# Design review: a minibinder against a DUF550 domain-containing protein

The binder covers one face of a helix, and the loop leading into it, on a DUF550 domain-containing protein from Enterobacterales. Along this surface, small residues give way to a glutamine and leucines, then to arginines and a glutamate. The 77-residue minibinder meets it with helices 1 and 3.

Target sequence: MWNAWTASRDAMLQGGQPVSNRDELPEEKGASLQLRNLIRRRHAEWSDATFGNVGPVGPLKHLSKEALEAAAEPDDLSEWADMQFLLWDAQRRAGISDGEITAAMEEKLKVNMARQWPEPKDGEPRLHIKADQQQEHK

Starting binder: SKAEREARDYRLMLQILNIAEDIVDNPKSRESVLSKAETALSLAEQIANPQQRKLYITLTDSVAADGIQKVEKAAAQ

In silico complex, binder last:
Amino acid sequence: MWNAWTASRDAMLQGGQPVSNRDELPEEKGASLQLRNLIRRRHAEWSDATFGNVGPVGPLKHLSKEALEAAAEPDDLSEWADMQFLLWDAQRRAGISDGEITAAMEEKLKVNMARQWPEPKDGEPRLHIKADQQQEHK
Amino acid sequence: SKAEREARDYRLMLQILNIAEDIVDNPKSRESVLSKAETALSLAEQIANPQQRKLYITLTDSVAADGIQKVEKAAAQ
Repeated sequence: MWNAWTASRDAMLQGGQPVSNRDELPEEKGASLQLRNLIRRRHAEWSDATFGNVGPVGPLKHLSKEALEAAAEPDDLSEWADMQFLLWDAQRRAGISDGEITAAMEEKLKVNMARQWPEPKDGEPRLHIKADQQQEHK
Repeated sequence: SKAEREARDYRLMLQILNIAEDIVDNPKSRESVLSKAETALSLAEQIANPQQRKLYITLTDSVAADGIQKVEKAAAQ
């Protein structure tokens, strides 16, 4: 790991919200998860009532646009909330269960951890080093 | 103490969330929704942490409004 700290810690500090890495009481952890799941269910209900029976492609294209808006205003929590809702809705409309995405995320994390990554350039997408291209420098 | 207030706050939050879920899943009548919302609001007002108090008051109001709308839509046939 050539960059030791996590981007999410820096983004949360920059956005004014602390990244929680303290131990939580079981009740605190349970309430936070229960609230998140309730909001997710209410959003799904609203999305079905508002947009009807549509597939995941619309929400995914909207998410792509929203991500660029959030990159322009990373301190704006409303942009982050919009991205989370769009991703949840696209996943649901694609018929992907939480178990399925969790397994896919673990496998992808394993793959990404085995790759080589150049020194990050702040503000630019991160690209891994391909095996047939010796990265000598930047 | 701070630890006692935090533990009490989290118990209140769990109670409120159980009521909110019942309204979302089972909004039987306008009267039932308003009665449950009143209970949840009374609990939310007891939350000591002001940011959490505001969040749970806002949640309760929103969930109740949605529940009433569901009941009224169902009655309108």

All structures and outcomes here are computed, with predicted complexes judged at their interface, and none is measured. Each round mutates the baseline, the best design so far, and is compared with it.

## Round 1: E21->M/K70->E

The binder's E21, on helix 1, rests against target Q34 and hydrogen-bonds to it, while K70, on helix 3, forms a salt bridge with target E45. E21->M/K70->E: a worse binder, by prediction.

The binder shifts, M21 lies against target L38, and E70 finds no steady partner. Losing either polar link could explain the decline. The starting design remains the baseline.

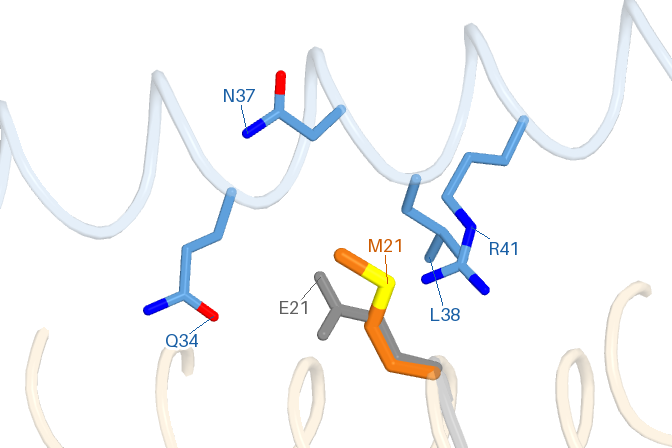
E21->M near target Q34, N37, L38 and R41, with the old side chain gray, the new one orange and target residues blue. In every panel, a dashed line is a polar contact in that particular model; a bond that most other predictions lack is treated as absent in the text.

## Round 2: R11->H/L14->Q

On helix 1, R11 only grazes target E27, and L14 sits against target E27 and A31. Looking at R11->H/L14->Q, the predicted binding verdict is neutral.

H11 makes no lasting contact, and Q14 just brushes target A31 and Q34. The leucine's packing at this end of the site appears dispensable. Neither mutation is kept.

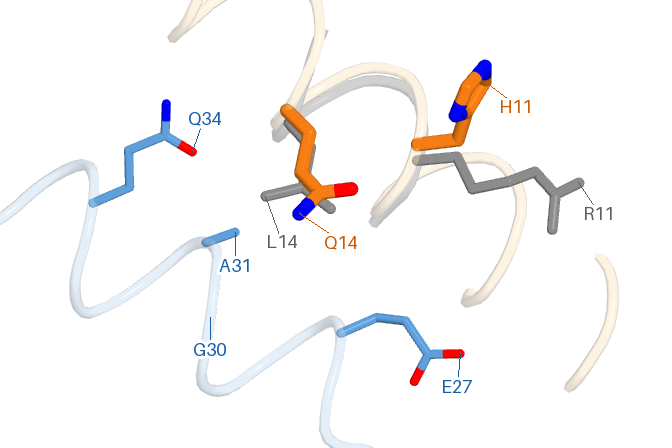
R11->H/L14->Q with target E27, G30, A31 and Q34.

## Round 3: L17->Y

L17, on helix 1, nestles among target A31, Q34 and L35. The L17->Y variant's predicted affinity for the target decreases sharply.

The variant cannot be placed on the target with confidence, so its contacts are unknown. A rigid ring with a polar tip probably overfills a space that suits leucine. L17 stays.

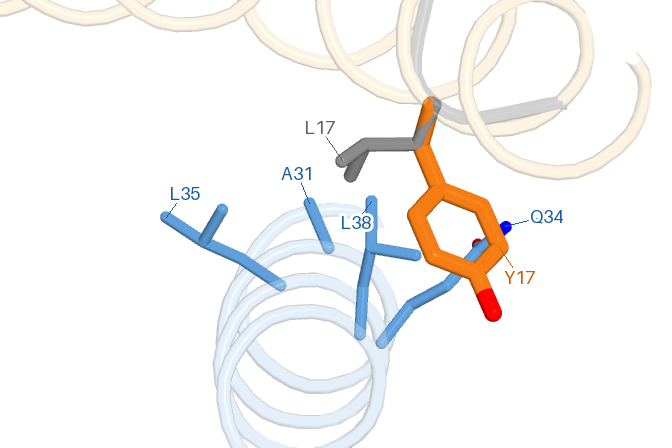
L17->Y overlaid beside target A31, Q34, L35 and L38.

## Round 4: D66->N

D66, on helix 3, forms a salt bridge with target R42. Introducing D66->N into the binder greatly decreases its predicted affinity for the target.

No reliable binding arrangement emerges. Asparagine is nearly the same size as aspartate but uncharged, which points to the negative charge facing R42 as the important feature. The baseline is unchanged.

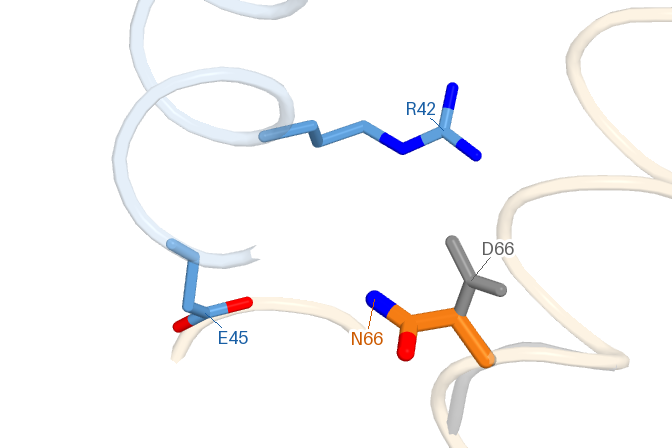
D66->N overlaid beside target R42 and E45.

## Round 5: M13->Q/D66->E

M13, on helix 1, makes only glancing contact with target A31, and D66 pairs with target R42. M13->Q/D66->E: a better binder, as modelled.

Q13 remains marginal, and E66 keeps the salt bridge on a longer side chain. The binder settles differently, bringing its L55 against target L35. Its S62 also loses a hydrogen bond to R42, and its D25 nears the like-charged target E45. The added hydrophobic contact may outweigh these costs, but neither mutation can be credited alone. Both enter the baseline.

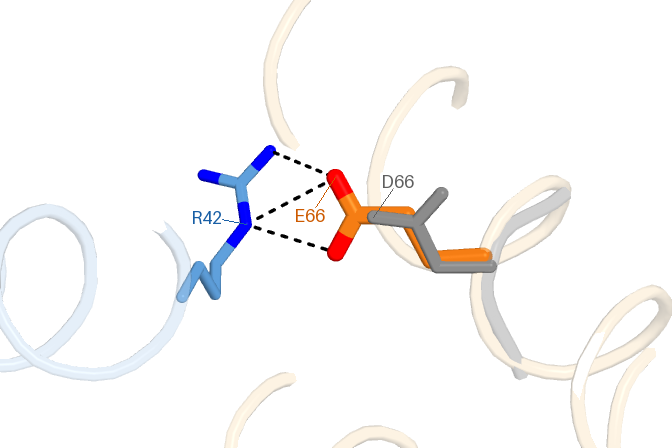
D66->E facing target R42.

## Round 6: L55->T/K70->M

On helix 3, L55 now leans on target L35, and K70 pairs with target E45. Looking at L55->T/K70->M, the computed binding verdict is unfavorable.

The shorter T55 scarcely reaches L35, and uncharged M70 has no consistent partner. The binder's D25 is no longer close to E45, but that relief apparently does not repay the lost packing and salt bridge. The baseline stands.

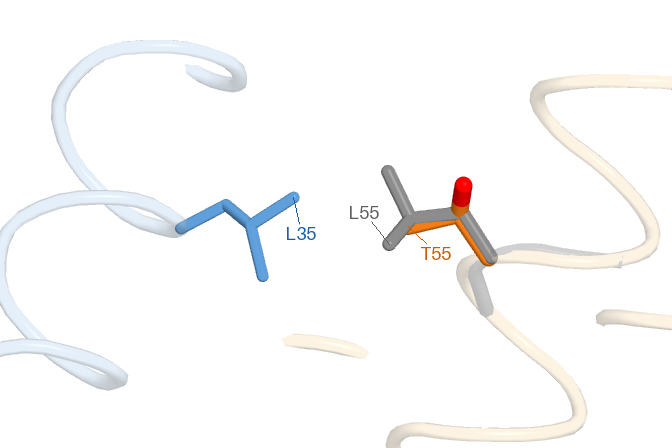
L55->T beside target L35.

## Round 7: Y10->E/L14->G

In the current baseline, Y10 and L14 of helix 1 both lie against target A31. The Y10->E/L14->G variant's modelled affinity for the target increases.

E10 hydrogen-bonds to the backbone of A31, while G14 only skims target A31 and Q34. Backbone NH groups near the start of a helix often lack partners, so a carboxylate plausibly suits this spot. Removing the leucine may give it room, though the effects are not separated. Both mutations are carried forward.

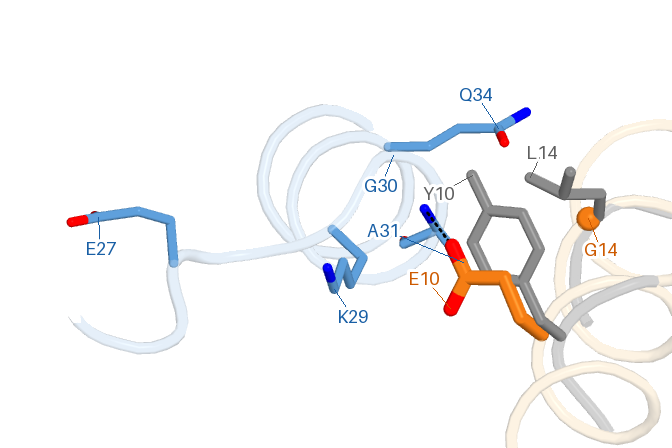
Y10->E/L14->G with target E27, K29, G30, A31 and Q34.

## Round 8: S62->Y

S62, on helix 3, is now only in slight contact with target R42. Introducing S62->Y into the binder steeply decreases its expected affinity for the target.

Y62 engages R42 no more than the serine does, and the binder moves. The ring may be too bulky for the existing fit, though the contacts alone do not explain so large a drop. S62 is retained.

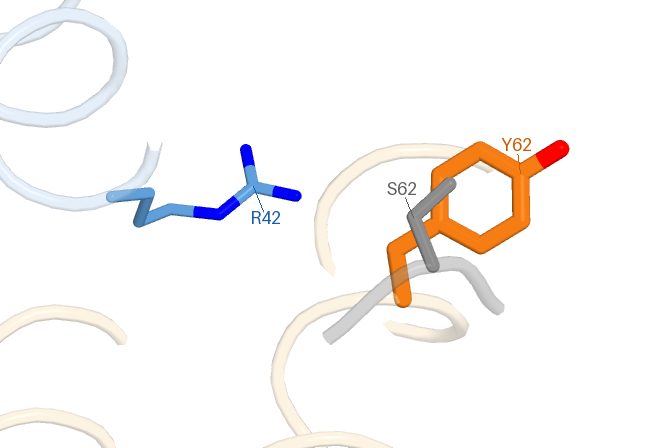
S62->Y next to target R42.

## Round 9: E66->P

E66 holds the salt bridge from helix 3 to target R42. E66->P: a much worse binder, according to the prediction.

P66 has no stable contact with the target, and the binder is displaced. Proline removes the charge and also tends to disrupt helices, so both effects probably contribute. E66 stays.

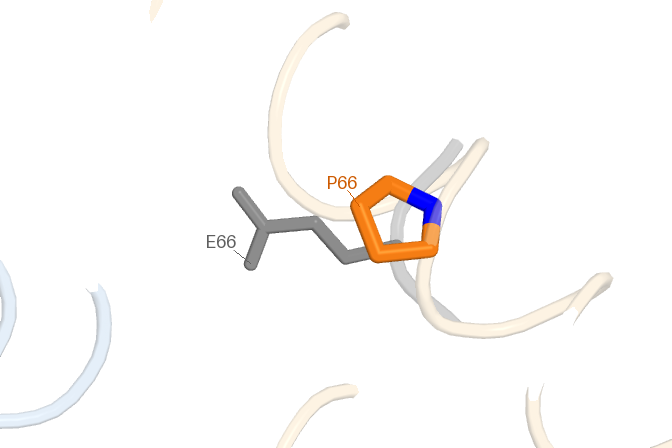
E66->P, with no target residue close enough to be drawn.

## Round 10: E10->D/E21->K

E10 bonds to the backbone of target A31. E21 hydrogen-bonds to target Q34 and rests against both it and L38. Looking at E10->D/E21->K, the modelled binding verdict is unfavorable.

D10 loses the backbone bond and merely grazes target P26, perhaps because it is too short. K21 keeps the Q34 bond and the L38 contact, but the binder slides and its N18 lets go of Q34. Lysine may also be unwelcome near target R41. Neither mutation is adopted.

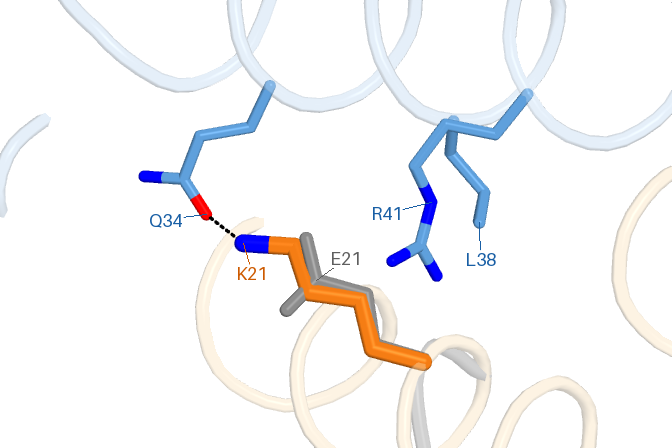
E21->K with target Q34, L38 and R41.

## Round 11: E10->Y/E66->D

E10 bonds to the target's A31 backbone and E66 pairs with target R42; these mutations restore the starting residues. The E10->Y/E66->D variant's computed affinity for the target decreases.

Y10 lies along target E27 and E28 and hydrogen-bonds to E28. D66 keeps the salt bridge and the binder's S62 regains its bond to R42, but its E21 leaves target L38. The recovered bonds seem not to replace the baseline's fit, though which reversal costs more is unresolved. Both glutamates remain.

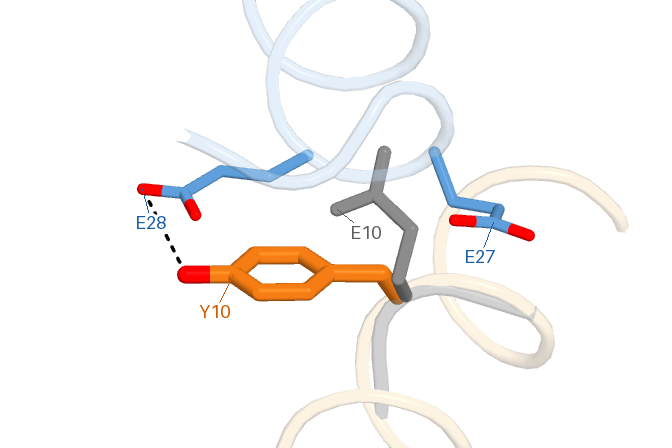
E10->Y beside target E27 and E28.

## Round 12: L17->F/S62->R

L17 fills the space between target A31, Q34 and L35, while S62 sits at the fringe of target R42. Introducing L17->F/S62->R into the binder strongly decreases its predicted affinity for the target.

The modelled placement is too uncertain to read contacts from. Both positions have already resisted a larger side chain, so crowding at either is plausible, and R62 could also repel R42. The baseline carries on unchanged.

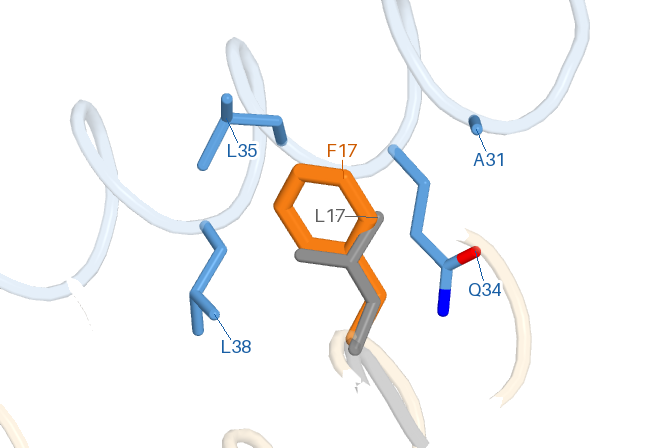
L17->F overlaid beside target A31, Q34, L35 and L38.

## Round 13: E10->Y/E21->M

On helix 1, E10 bonds to the backbone of target A31, and E21 bonds to target Q34 while touching L38. E10->Y/E21->M: a far worse binder in the model.

Y10 rests on target E28 without a hydrogen bond, and M21 keeps only the L38 contact. The binder's N18 also loses its bond to Q34. Nonpolar contact seems a poor substitute for these bonds along helix 1, and both mutations are dropped.

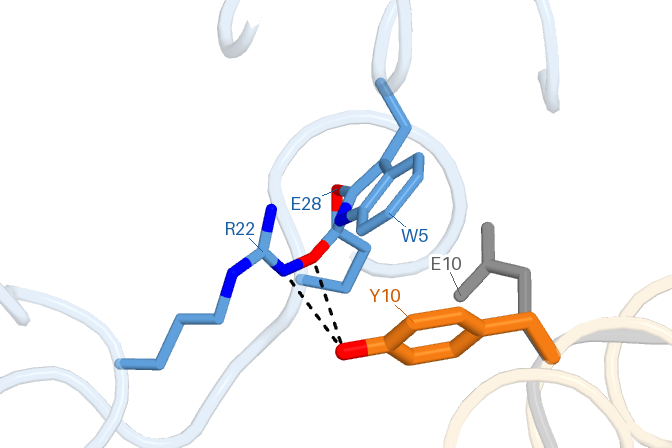
E10->Y with target W5, R22 and E28.

## Round 14: E21->A/E66->I

E21 engages target Q34 and L38 from helix 1, and E66 engages target R42 from helix 3. Looking at E21->A/E66->I, the predicted binding verdict is strongly unfavorable.

The prediction yields no dependable complex. Alanine cannot make the side-chain hydrogen bond, and isoleucine cannot make the salt bridge. Round 4 suggests that losing the charge at 66 could be enough by itself. The baseline is kept.

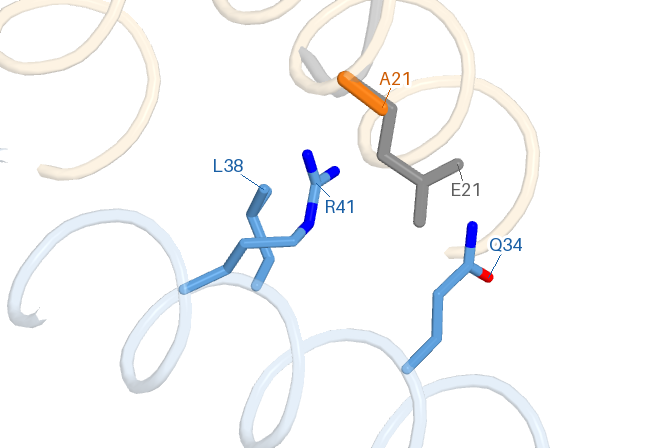
E21->A overlaid beside target Q34, L38 and R41.

## Round 15: V24->F

V24, on helix 1, sits against target L38 and R42. The V24->F variant's expected affinity for the target increases.

F24 preserves those contacts and extends to target R41 and E45, while the binder's K70 now lies against E45 as well as pairing with it. The long stems of arginine and glutamate offer nonpolar surface, which the ring probably covers better than valine can. This lone mutation accounts for the gain and joins the baseline.

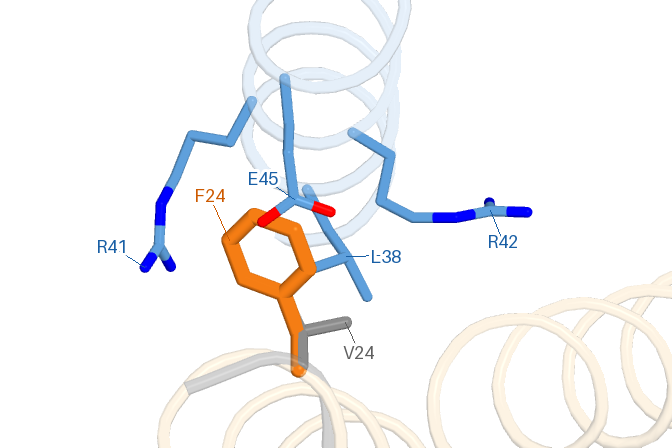
V24->F among target L38, R41, R42 and E45.

## Round 16: N18->G/E66->V

N18, on helix 1, hydrogen-bonds to target Q34, and E66 pairs with target R42. Introducing N18->G/E66->V into the binder greatly decreases its computed affinity for the target.

G18 hardly meets Q34, and V66 only brushes target E45. The binder's S62 bonds to R42 again, while its K70 loses close packing with E45. The missing salt bridge is a likely cause, leaving the share of N18->G uncertain. Neither mutation is retained.

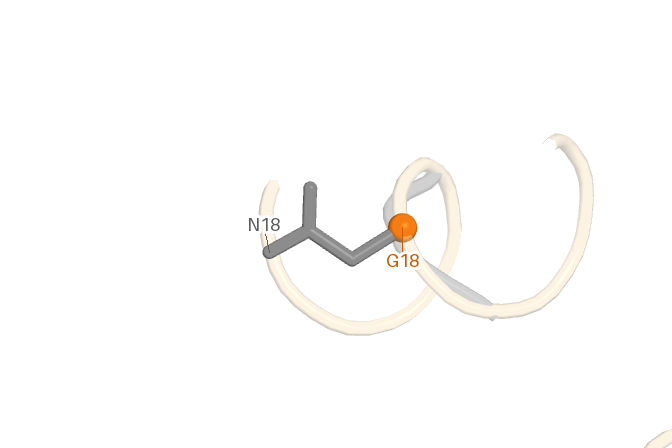
N18->G, with no target residue near enough to appear.

## Round 17: F24->Y/E66->P

F24 lies across target L38, R41, R42 and E45, and E66 forms the salt bridge with R42. F24->Y/E66->P: a much worse binder, as predicted from the structure.

Y24 keeps the ring's contacts and adds hydrogen bonds to E45 and the R41 backbone. P66, however, has no steady partner, the binder's E10 loses its bond to target A31, and its K70 no longer lies snugly against E45. Proline alone is very costly in round 9, so it probably dominates here, and the merit of Y24 stays open. The baseline holds.

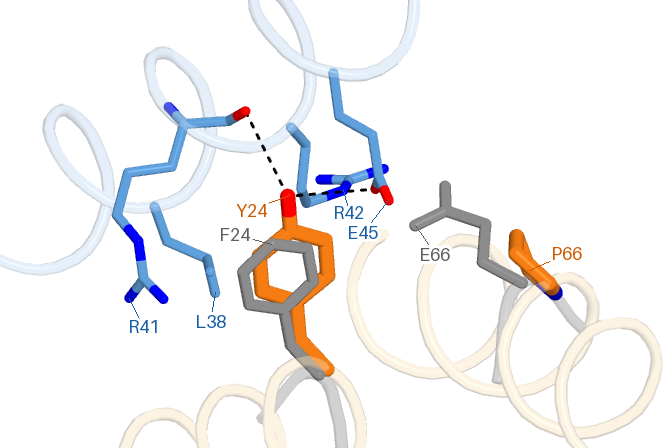
F24->Y/E66->P with target L38, R41, R42 and E45.

## What this target wants from a binder

The best design is the baseline from round 15, carrying Y10->E/M13->Q/L14->G/V24->F/D66->E. Its interface is modelled with confidence, and it is predicted to bind far better than the starting design.

Final binder: SKAEREARDERLQGQILNIAEDIFDNPKSRESVLSKAETALSLAEQIANPQQRKLYITLTDSVAAEGIQKVEKAAAQ

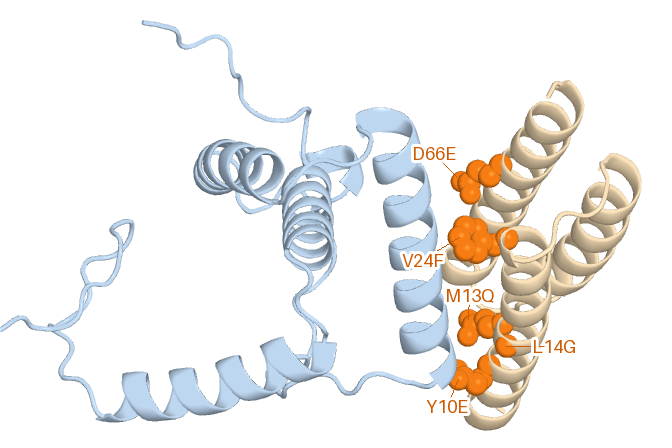
The whole final complex, with the target pale blue, the binder pale orange and side chains that differ from the start as orange spheres.

At the charged end of the site, the predictions favor an acid at binder position 66 facing target R42, and phenylalanine at 24 spread over target L38, R41, R42 and E45. They also favor keeping K70 opposite target E45, though it is only changed alongside other mutations. The binder's D25 pairs with target R41 and its V63 rests on R42; neither is varied.

In the middle, the predictions favor leucine at 17, with the binder's L55 and the unvaried L59 helping to cover target L35. The binder's N18 and E21 supply hydrogen bonds to target Q34. At the start of the target helix, glutamate at 10 reaches the A31 backbone, and position 14 needs no large side chain. Support for the choices at 10, 14, 18, 21 and 55 comes from paired mutations, so it is less certain.

The predictions argue against uncharged residues or proline at 66, aromatic rings at 17, bulk at 62, and trading the bonds to target Q34 for nonpolar contact.